# Nanobody substitutions against ribosomal RNA large subunit methyltransferase H

Target, the methyltransferase from Acidobacteriota bacterium: MKLRVLWIAPKSRSKEPAYDALTREYASRISKYQSIEASDLHNESSLLKLLEQSAGRTKPLLVLLDNRGKDITSEQFADFIESQHSADVQQLIFAIGPADGFSDAARRAASRILSFGKMTLPHELARVVLLEQIYRAFTIIRKHPYHCGHSSISRGLISPK

Starting nanobody, numbered sequentially along the chain: QVQLQESGGGLVQAGGSLRLSCAASRSISSLIAINWYRQPPGMQRELVATIFGDDLFAYADSVKGRFTISRDRARNTVYLQMNSLKPEDTGVYYCNAVVNPDGSIKVPSYWGQGTQVTVSS

Computed backbone of the complex, before any changes:
């Protein structure tokens, strides 16, 4: 299974090297468990075209991050990812929309719609948060101590190995 | 709910130093990230510094080598040490905390009200 994390970035997007560095770091951590690509798309129609181009073969499973999406536990999120792997899903796509959210067309194309934040998260922070949540899901699947039910490890962990 | 309060802003001459503090109303368990942002006059808010997962530190290029983010867990406080200040550093500085309080993938963030930093030439 291949993971893809995609975010809609306007053509005149500002660059935040700090968030790009964190994006690469979490993608690197996730890659120890699962093949992953993390990149931007110019607009929502690019996302829909990507789905259409794949429809003649195994359709990618699309997850949208949208404020109107379901709120689930980190353990339920880990179970979701593991079940797609067990179901031989070839591509699992997580997409973060523009500030105005996704259209009805994109929402109808989605297999799941999840929420992990209110509108108060800056867009670039939201993608790093998503990657951290995906990494956390893999640590749950592999029983790595990063995700602890008690805060004894604290969310201020010293860098893992 | 967590309330964040920034302090330590003010007027300083170029080349000077300030230390901003961000005090949390209570201990933050399940912390994912702490960020400092700033909003220069007439501009959009921009990232200054971040601690992700307590082990990943990142800075905007414009502040690297001059600014240091740090955390005092005992005092539930995050600091931004700002050295060699420039007029371009003028703006309102905001603290932001991203937390995972309930084991949910829904990770709320909390913003402080901001503290003004003005650097005169």
């Amino acid at each position: 299974m291949k993971l893809r994390v995609l975010w809609i970035a306007p053509k005149s997007r500002s660059k935040e090297p700090a968030y790009d560095a964190l994006t690469r770091e979490y993608a690197s951590r996730i890659s120890k468990y699962q093949s992953i690509e993390a990149s931007d798309l110019h607009n929502e129609s690019s996302l829909l075209k990507l789905l259409e181009q794949s429809a003649g073969r195994t359709k990618p499973l699309l997850v949208l991050l949208d404020n109107r999406g379901k709120d689930i536990t980190s353990e339920q999120f880990a179970d979701f990812i593991e079940s797609q792997h067990s179901a031989d899903v070839q591509q699992l796509i997580f997409a973060i929309g523009p500030a105005d959210g996704f259209s009805d067309a994109a929402r109808r194309a989605a297999s799941r719609i999840l929420s992990f934040g209110k509108m108060t998260l800056p867009h670039e922070l939201a993608r790093v948060v998503l990657l951290e949540q995906i990494y956390r899901a893999f640590t749950i699947i592999r029983k790595h101590p990063y995700h602890c039910g008690h805060s004894s490890i604290s969310r201020g962990l010293i860098s893992p190995k | 709910q967590v309330q964040l309060q920034e302090s330590g802003g003010g007027l300083v001459q170029a080349g000077g130093s300030l230390r901003l503090s961000c005090a949390a109303s209570r201990s933050i368990s399940s912390l994912i990230a702490i960020n400092w942002y700033r909003q220069p006059p007439g501009m959009q808010r921009e990232l200054v510094a971040t601690i992700f997962g307590d082990d990943l530190f990142a800075y905007a290029d414009s502040v690297k080598g001059r600014f240091t983010i740090s955390r005092d867990r005992a005092r539930n406080t995050v600091y931004l040490q700002m050295n060699s200040l420039k007029p371009e550093d003028t703006g309102v500085y905001y603290c932001n905390a991203v937390v995972n309080p309930d084991g949910s993938i829904k990770v709320p963030s909390y913003w402080g009200q901001g503290t003004q930093v003005t650097v005169s030439s």

All structures and binding effects described here are computed predictions, not measurements.

1. With F52M, G103D and K106S, predicted affinity is higher than for the starting nanobody, and this design becomes the reference, the best so far, on which the next step builds. In CDR2, M52 keeps the phenylalanine's contacts with target L22, Y26 and V128, trading L125 and V129 for E132. In CDR3, D103 adds a side-chain hydrogen bond to target S74, and S106 gains one to target S115. These small polar groups plausibly suit the target loop, but no single substitution can be credited.

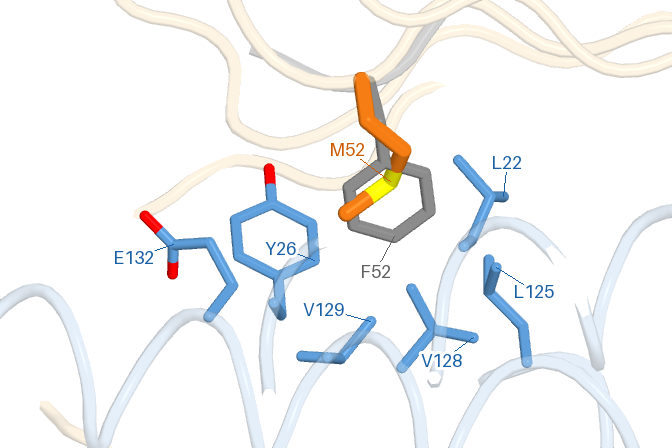
F52M beside target L22, Y26, V128 and E132, with the old side chain gray, the new one orange and target residues blue. In every panel, a dashed line is a polar contact in that particular model; the discussion ignores those that don't recur across predictions.

2. L56G, V98I and S109A are expected to give a much weaker binder and are discarded. Glycine removes the CDR2 side chain that lay against target L22, E25, Y26 and R29, and alanine removes the CDR3 hydroxyl that bonded to target T120. Either loss could contribute. Binder I98 stays against target L121, exchanging V129 for L125.

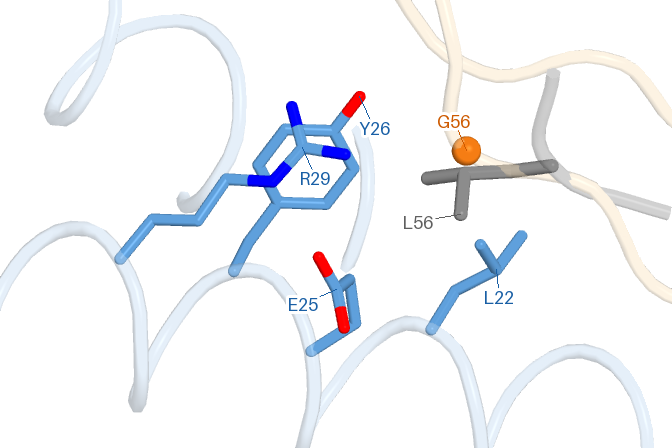
L56G with target L22, E25, Y26 and R29.

3. D55W, S106F and S109W make predicted affinity fall sharply, so the reference stands. The aromatic rings all find target surface, with W109 against L121 and L125. However, binder position 55 loses its salt bridge to target R29, and positions 106 and 109 lose hydrogen bonds to S115 and T120. The added bulk seems a poor exchange for these polar contacts.

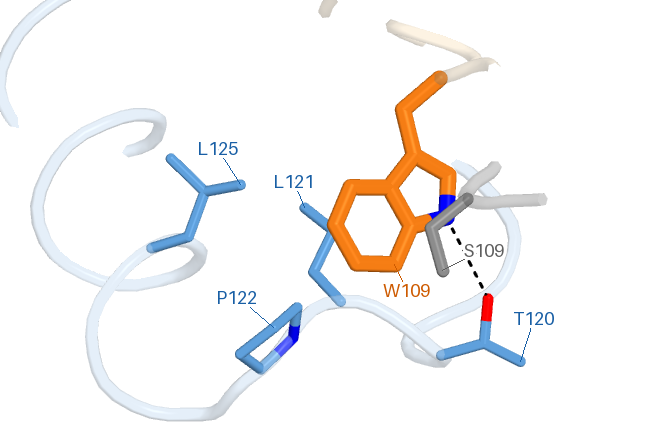
S109W with target T120, L121, P122 and L125.

4. For D102N, I105Q and S106I, all in CDR3, the predicted effect is negative, and none is kept. Binder I105 sat among hydrophobic target residues I72, F77 and L114, which may suit a polar glutamine poorly; Q105 only grazes D71. The binder also loses its hydrogen bonds to target S74 and S115, while N102 gains one to H147.

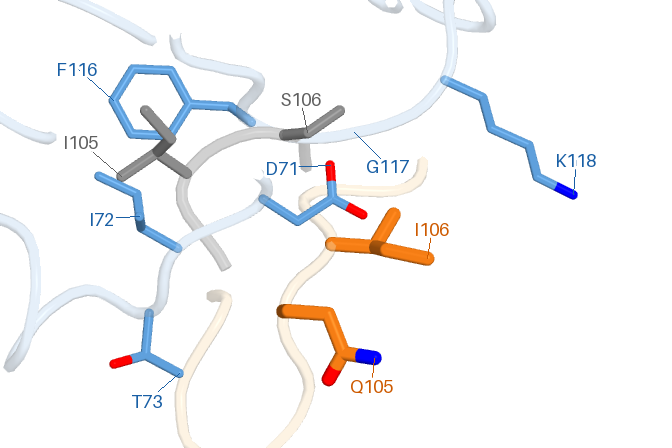
I105Q and S106I near target D71, I72, F116 and G117, with the old binder overlaid on the new pose.

5. A33I with F57T is predicted to strengthen binding, and the pair enters the reference. In CDR1, I33 reaches target L125 where alanine made no lasting contact, a reasonable hydrophobic match. Binder position 57 has no regular partner before or after. The nanobody also repositions, bringing its I32 against target V129 and its N35 into a hydrogen bond with Y19, while the D55 salt bridge disappears. The gain may belong to this whole rearrangement.

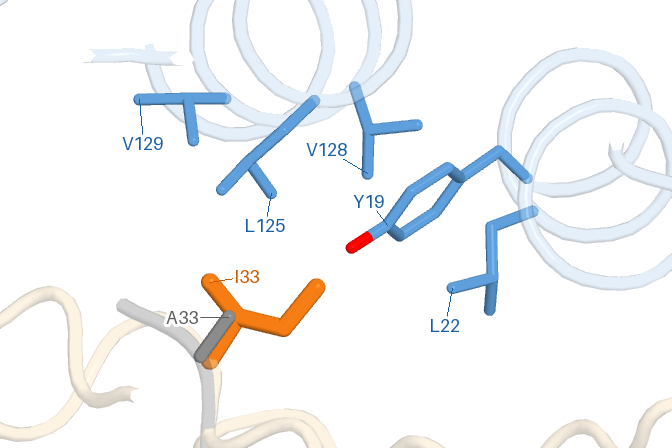
A33I near target Y19, L125 and V129, with the old binder overlaid on the new pose.

6. Predicted affinity rises with I28L, I34L and P108G, which are carried forward. Direct contacts do not explain this: none of the new residues consistently touches the target, and binder P108 only brushed target K118. Glycine may let CDR3 settle differently, since binder N100 now hydrogen-bonds to target Q133, S106 to D71, and the backbone of V107 to that of F116.

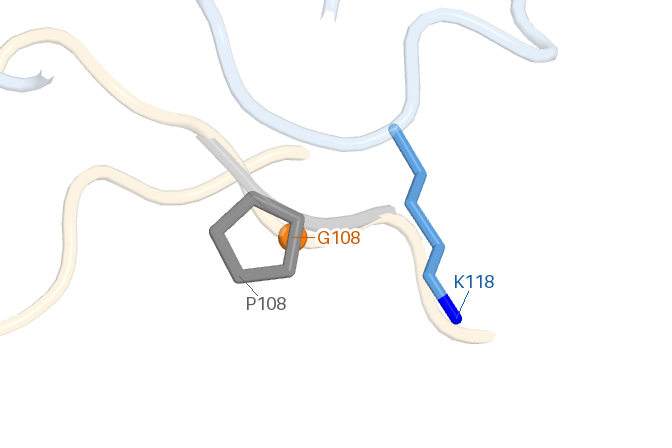
P108G beside target K118.

7. N35D, D103S and V107I give lower predicted affinity and are dropped. Binder D35 keeps the hydrogen bond to target Y19 but brings a charge to an aromatic contact, which may be costly. S103 loses the backbone pairing with target S74. I107 lies against target F116 and V129, without the valine's backbone bond to F116.

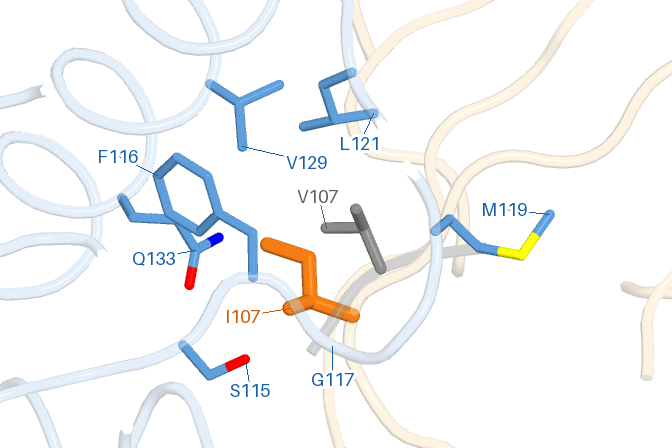
V107I with target F116, M119, V129 and Q133.

8. After I105Y, S106M and V107I, predicted affinity is about the same, and the reference is retained. Binder Y105 leaves the hydrophobic site, M106 loses the serine's hydrogen bonds, and D103 parts from target S74. I107, however, keeps the backbone bond to target F116 and adds side-chain contact with F116, M119 and Q133. This may compensate, and it suggests that the lost contacts are not indispensable.

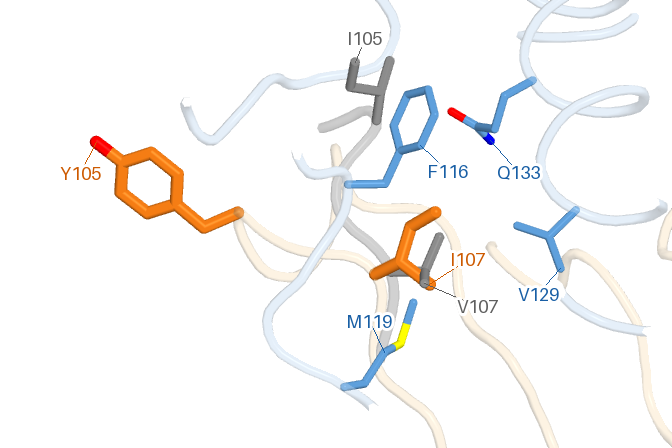
I105Y and V107I with target F116, M119, V129 and Q133, the old binder overlaid on the new pose.

9. The combination I32H, I33W and L56I is predicted to weaken binding greatly and is set aside. Binder H32 hydrogen-bonds to target E132 and R136 but leaves V129, W33 moves from L125 to V129 and E132, and I56 trades L22 for R29. Binder N35 also loses target Y19, so the larger CDR1 side chains may disturb the fit against the helices.

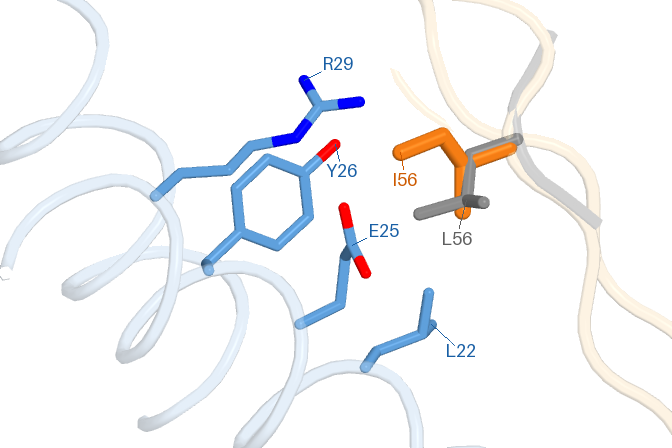
L56I with target L22, E25, Y26 and R29.

10. With A58P, Y59W and S106Y, predicted affinity is far lower, and the reference stays. The complex cannot be modelled reliably, so the new contacts are unknown. Binder A58 had rested against target A18 and L22, and S106 had bonded to D71 and the backbone of S115 and G117. Proline could distort the CDR2 strand, or tyrosine could crowd the target loop.

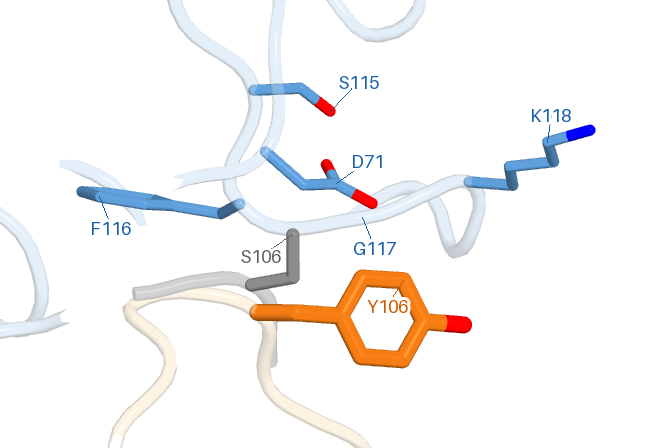
S106Y with target D71, S115, F116 and G117.

11. I32L, Y59W and I105W leave predicted affinity essentially unchanged and are not adopted. Binder W105 keeps the isoleucine's contacts with target I72, F77, L114 and F116 and adds a hydrogen bond to Q133, so the site appears to have room for a large ring. Binder L32 loosens against target V129 and E132, and N100 loses Q133. W59 remains peripheral, making it an unlikely sole cause of the fall in step 10.

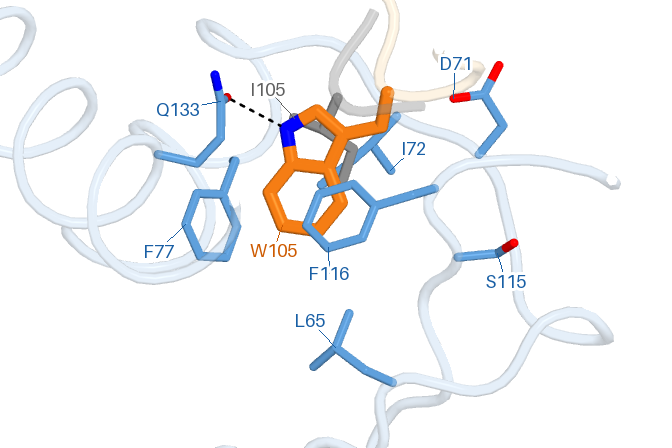
I105W with target D71, I72, F77, F116 and Q133.

12. A design carrying I32L, N100Y and I105M is expected to be a weaker binder and does not replace the reference. Binder L32 holds the same contacts as isoleucine, and M105 stays in the hydrophobic site, though without target L114. Y100 gives up the hydrogen bond to target Q133 to lie against R136. That bond also vanished in step 11 without a net penalty, so the cause is unclear.

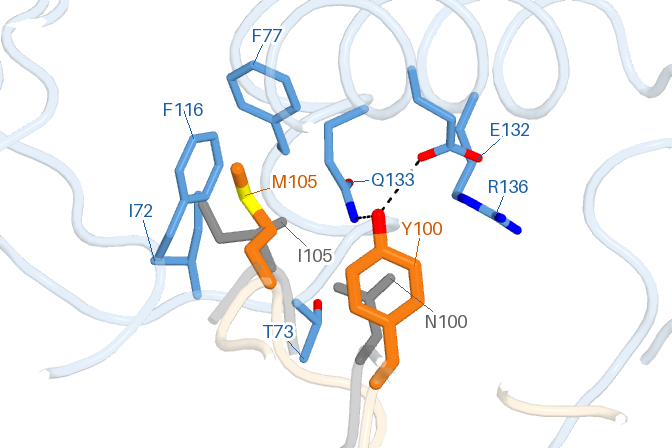
I105M and N100Y with target I72, F77, F116, Q133 and R136.

13. The predicted effect of N35V, L56Y and I105Y is roughly neutral, leaving the reference in place. Binder V35 cannot hydrogen-bond to target Y19, Y56 takes over the leucine's contacts with L22 and E25, and Y105 again leaves the hydrophobic site. New contacts, including binder L47 with target A18, T50 with L22 and N100 with S74, may offset the losses.

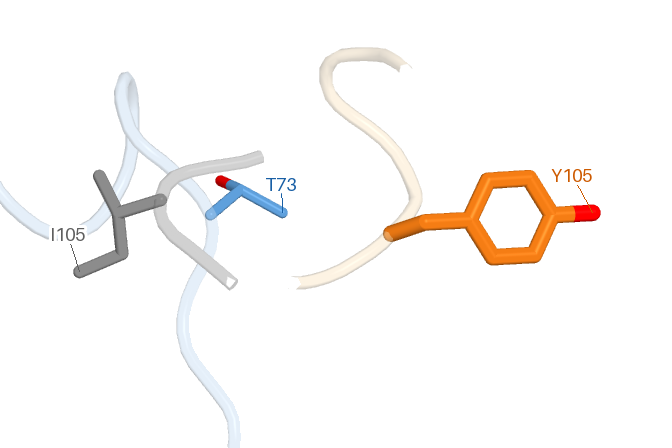
I105Y near target T73, with the old binder overlaid on the new pose.

14. Predicted affinity falls steeply with D54Q, V98F and D103N, and they are rejected. In CDR2, D54 formed a salt bridge with target R29, hydrogen-bonded to Y26 and touched Y146; neutral Q54 does none of this, a plausible source of the loss. Binder F98 presses more closely against target L121 and L125, and N103 adds hydrogen bonds to E75 and H147, without rescuing the design.

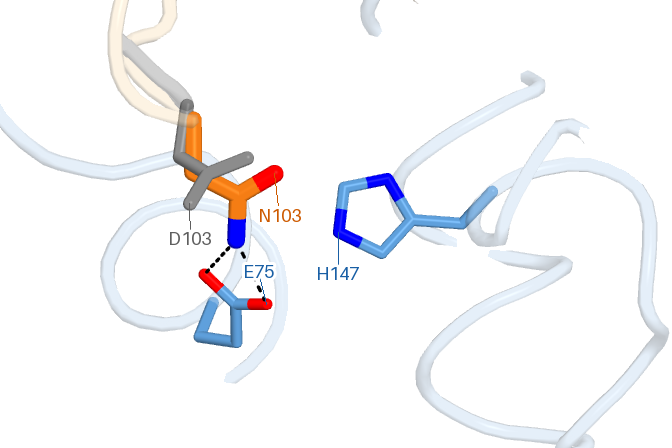
D103N with target E75 and H147.

15. M52Y, A58F and Y59V, all in CDR2, have a strongly negative predicted effect and are not kept. Binder Y52 retains target L22 and reaches E25 but loses Y26, V128 and E132. F58 trades target L22 for A21, and V59 loses a faint contact with A18. Binder I32, N35 and D54 lose contacts too, suggesting that the two new rings fit poorly against the helices.

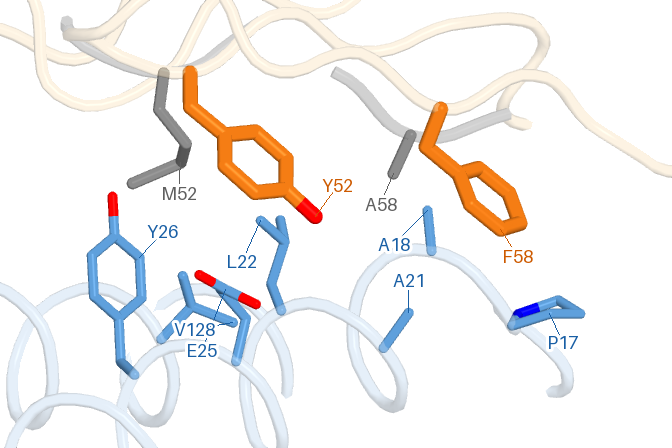
M52Y and A58F with target A18, A21, L22, E25 and Y26.

16. N35R and I105T are expected to make a far weaker binder, so the reference holds. Binder R35 still hydrogen-bonds to target Y19 but no longer nestles against it, and T105 makes no lasting contact. The nanobody moves, losing hydrogen bonds to target Y26 and Q133. Because position 105 has left its site before without a net cost, the long, charged arginine may be an important part of the problem.

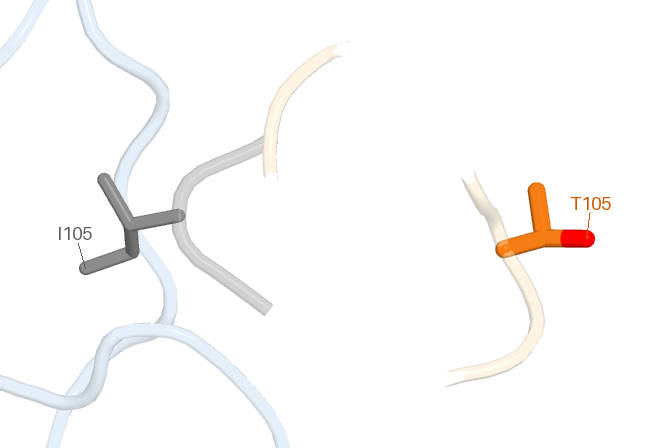
I105T, with the old binder overlaid on the new pose and no target residue close enough to draw.

17. L56I with D103E makes little difference to predicted affinity and is not taken up. Binder I56 only skims target L22 and R29, while E103 keeps the backbone bond to S74 but approaches the like-charged E75. This tolerance of L56I points to the CDR1 substitutions as the likelier trouble in step 9.

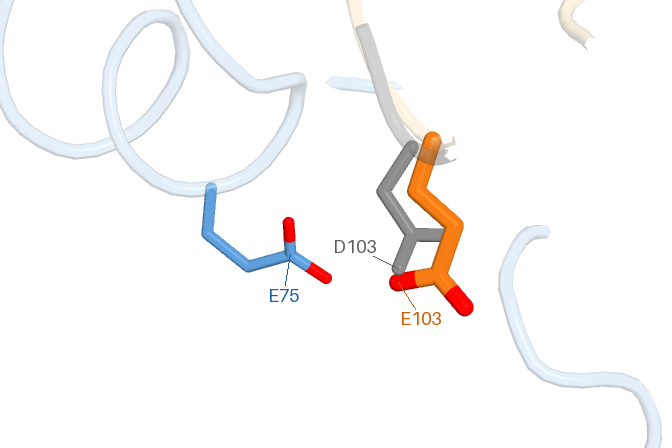
D103E beside target E75.

The best design overall is the reference from step 6. It carries I28L, A33I, I34L, F52M, F57T, G103D, K106S and P108G, with a confidently modelled interface and much higher predicted affinity than the starting nanobody.

Final sequence: QVQLQESGGGLVQAGGSLRLSCAASRSLSSLIILNWYRQPPGMQRELVATIMGDDLTAYADSVKGRFTISRDRARNTVYLQMNSLKPEDTGVYYCNAVVNPDDSISVGSYWGQGTQVTVSS

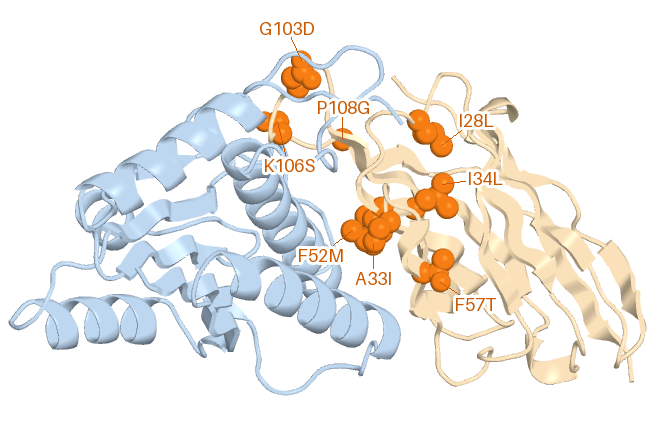
The final complex, with the target pale blue, the binder pale orange and side chains that differ from the start as orange spheres.

The predictions favor a binder that covers two parts of this target, although the grouped substitutions leave each preference an inference. Against the helices, they favor moderately sized hydrophobic residues: binder I32 and I33 at target V129 and L125, and M52 and L56 around L22, with a small A58 beside A18. An acidic D54 complements target R29 and Y26, while binder Y37, L47 and an uncharged residue at 35 meet target Y19.

Along the target loops, they favor CDR3 backbone pairing from binder 103, 105 and 107 to target S74, I72 and F116. Isoleucine or tryptophan at 105 fills the site around target F77 and L114, and small polar S104 and S106 bond to D71, though these contacts can sometimes be traded for others.

Changes to avoid, each seen only alongside others in designs with lower predicted affinity, are a charge at binder 35, loss of the acid at 54, glycine at 56, proline at 58, aromatic bulk at 33, 58 or 106, and polar residues such as glutamine or threonine at 105.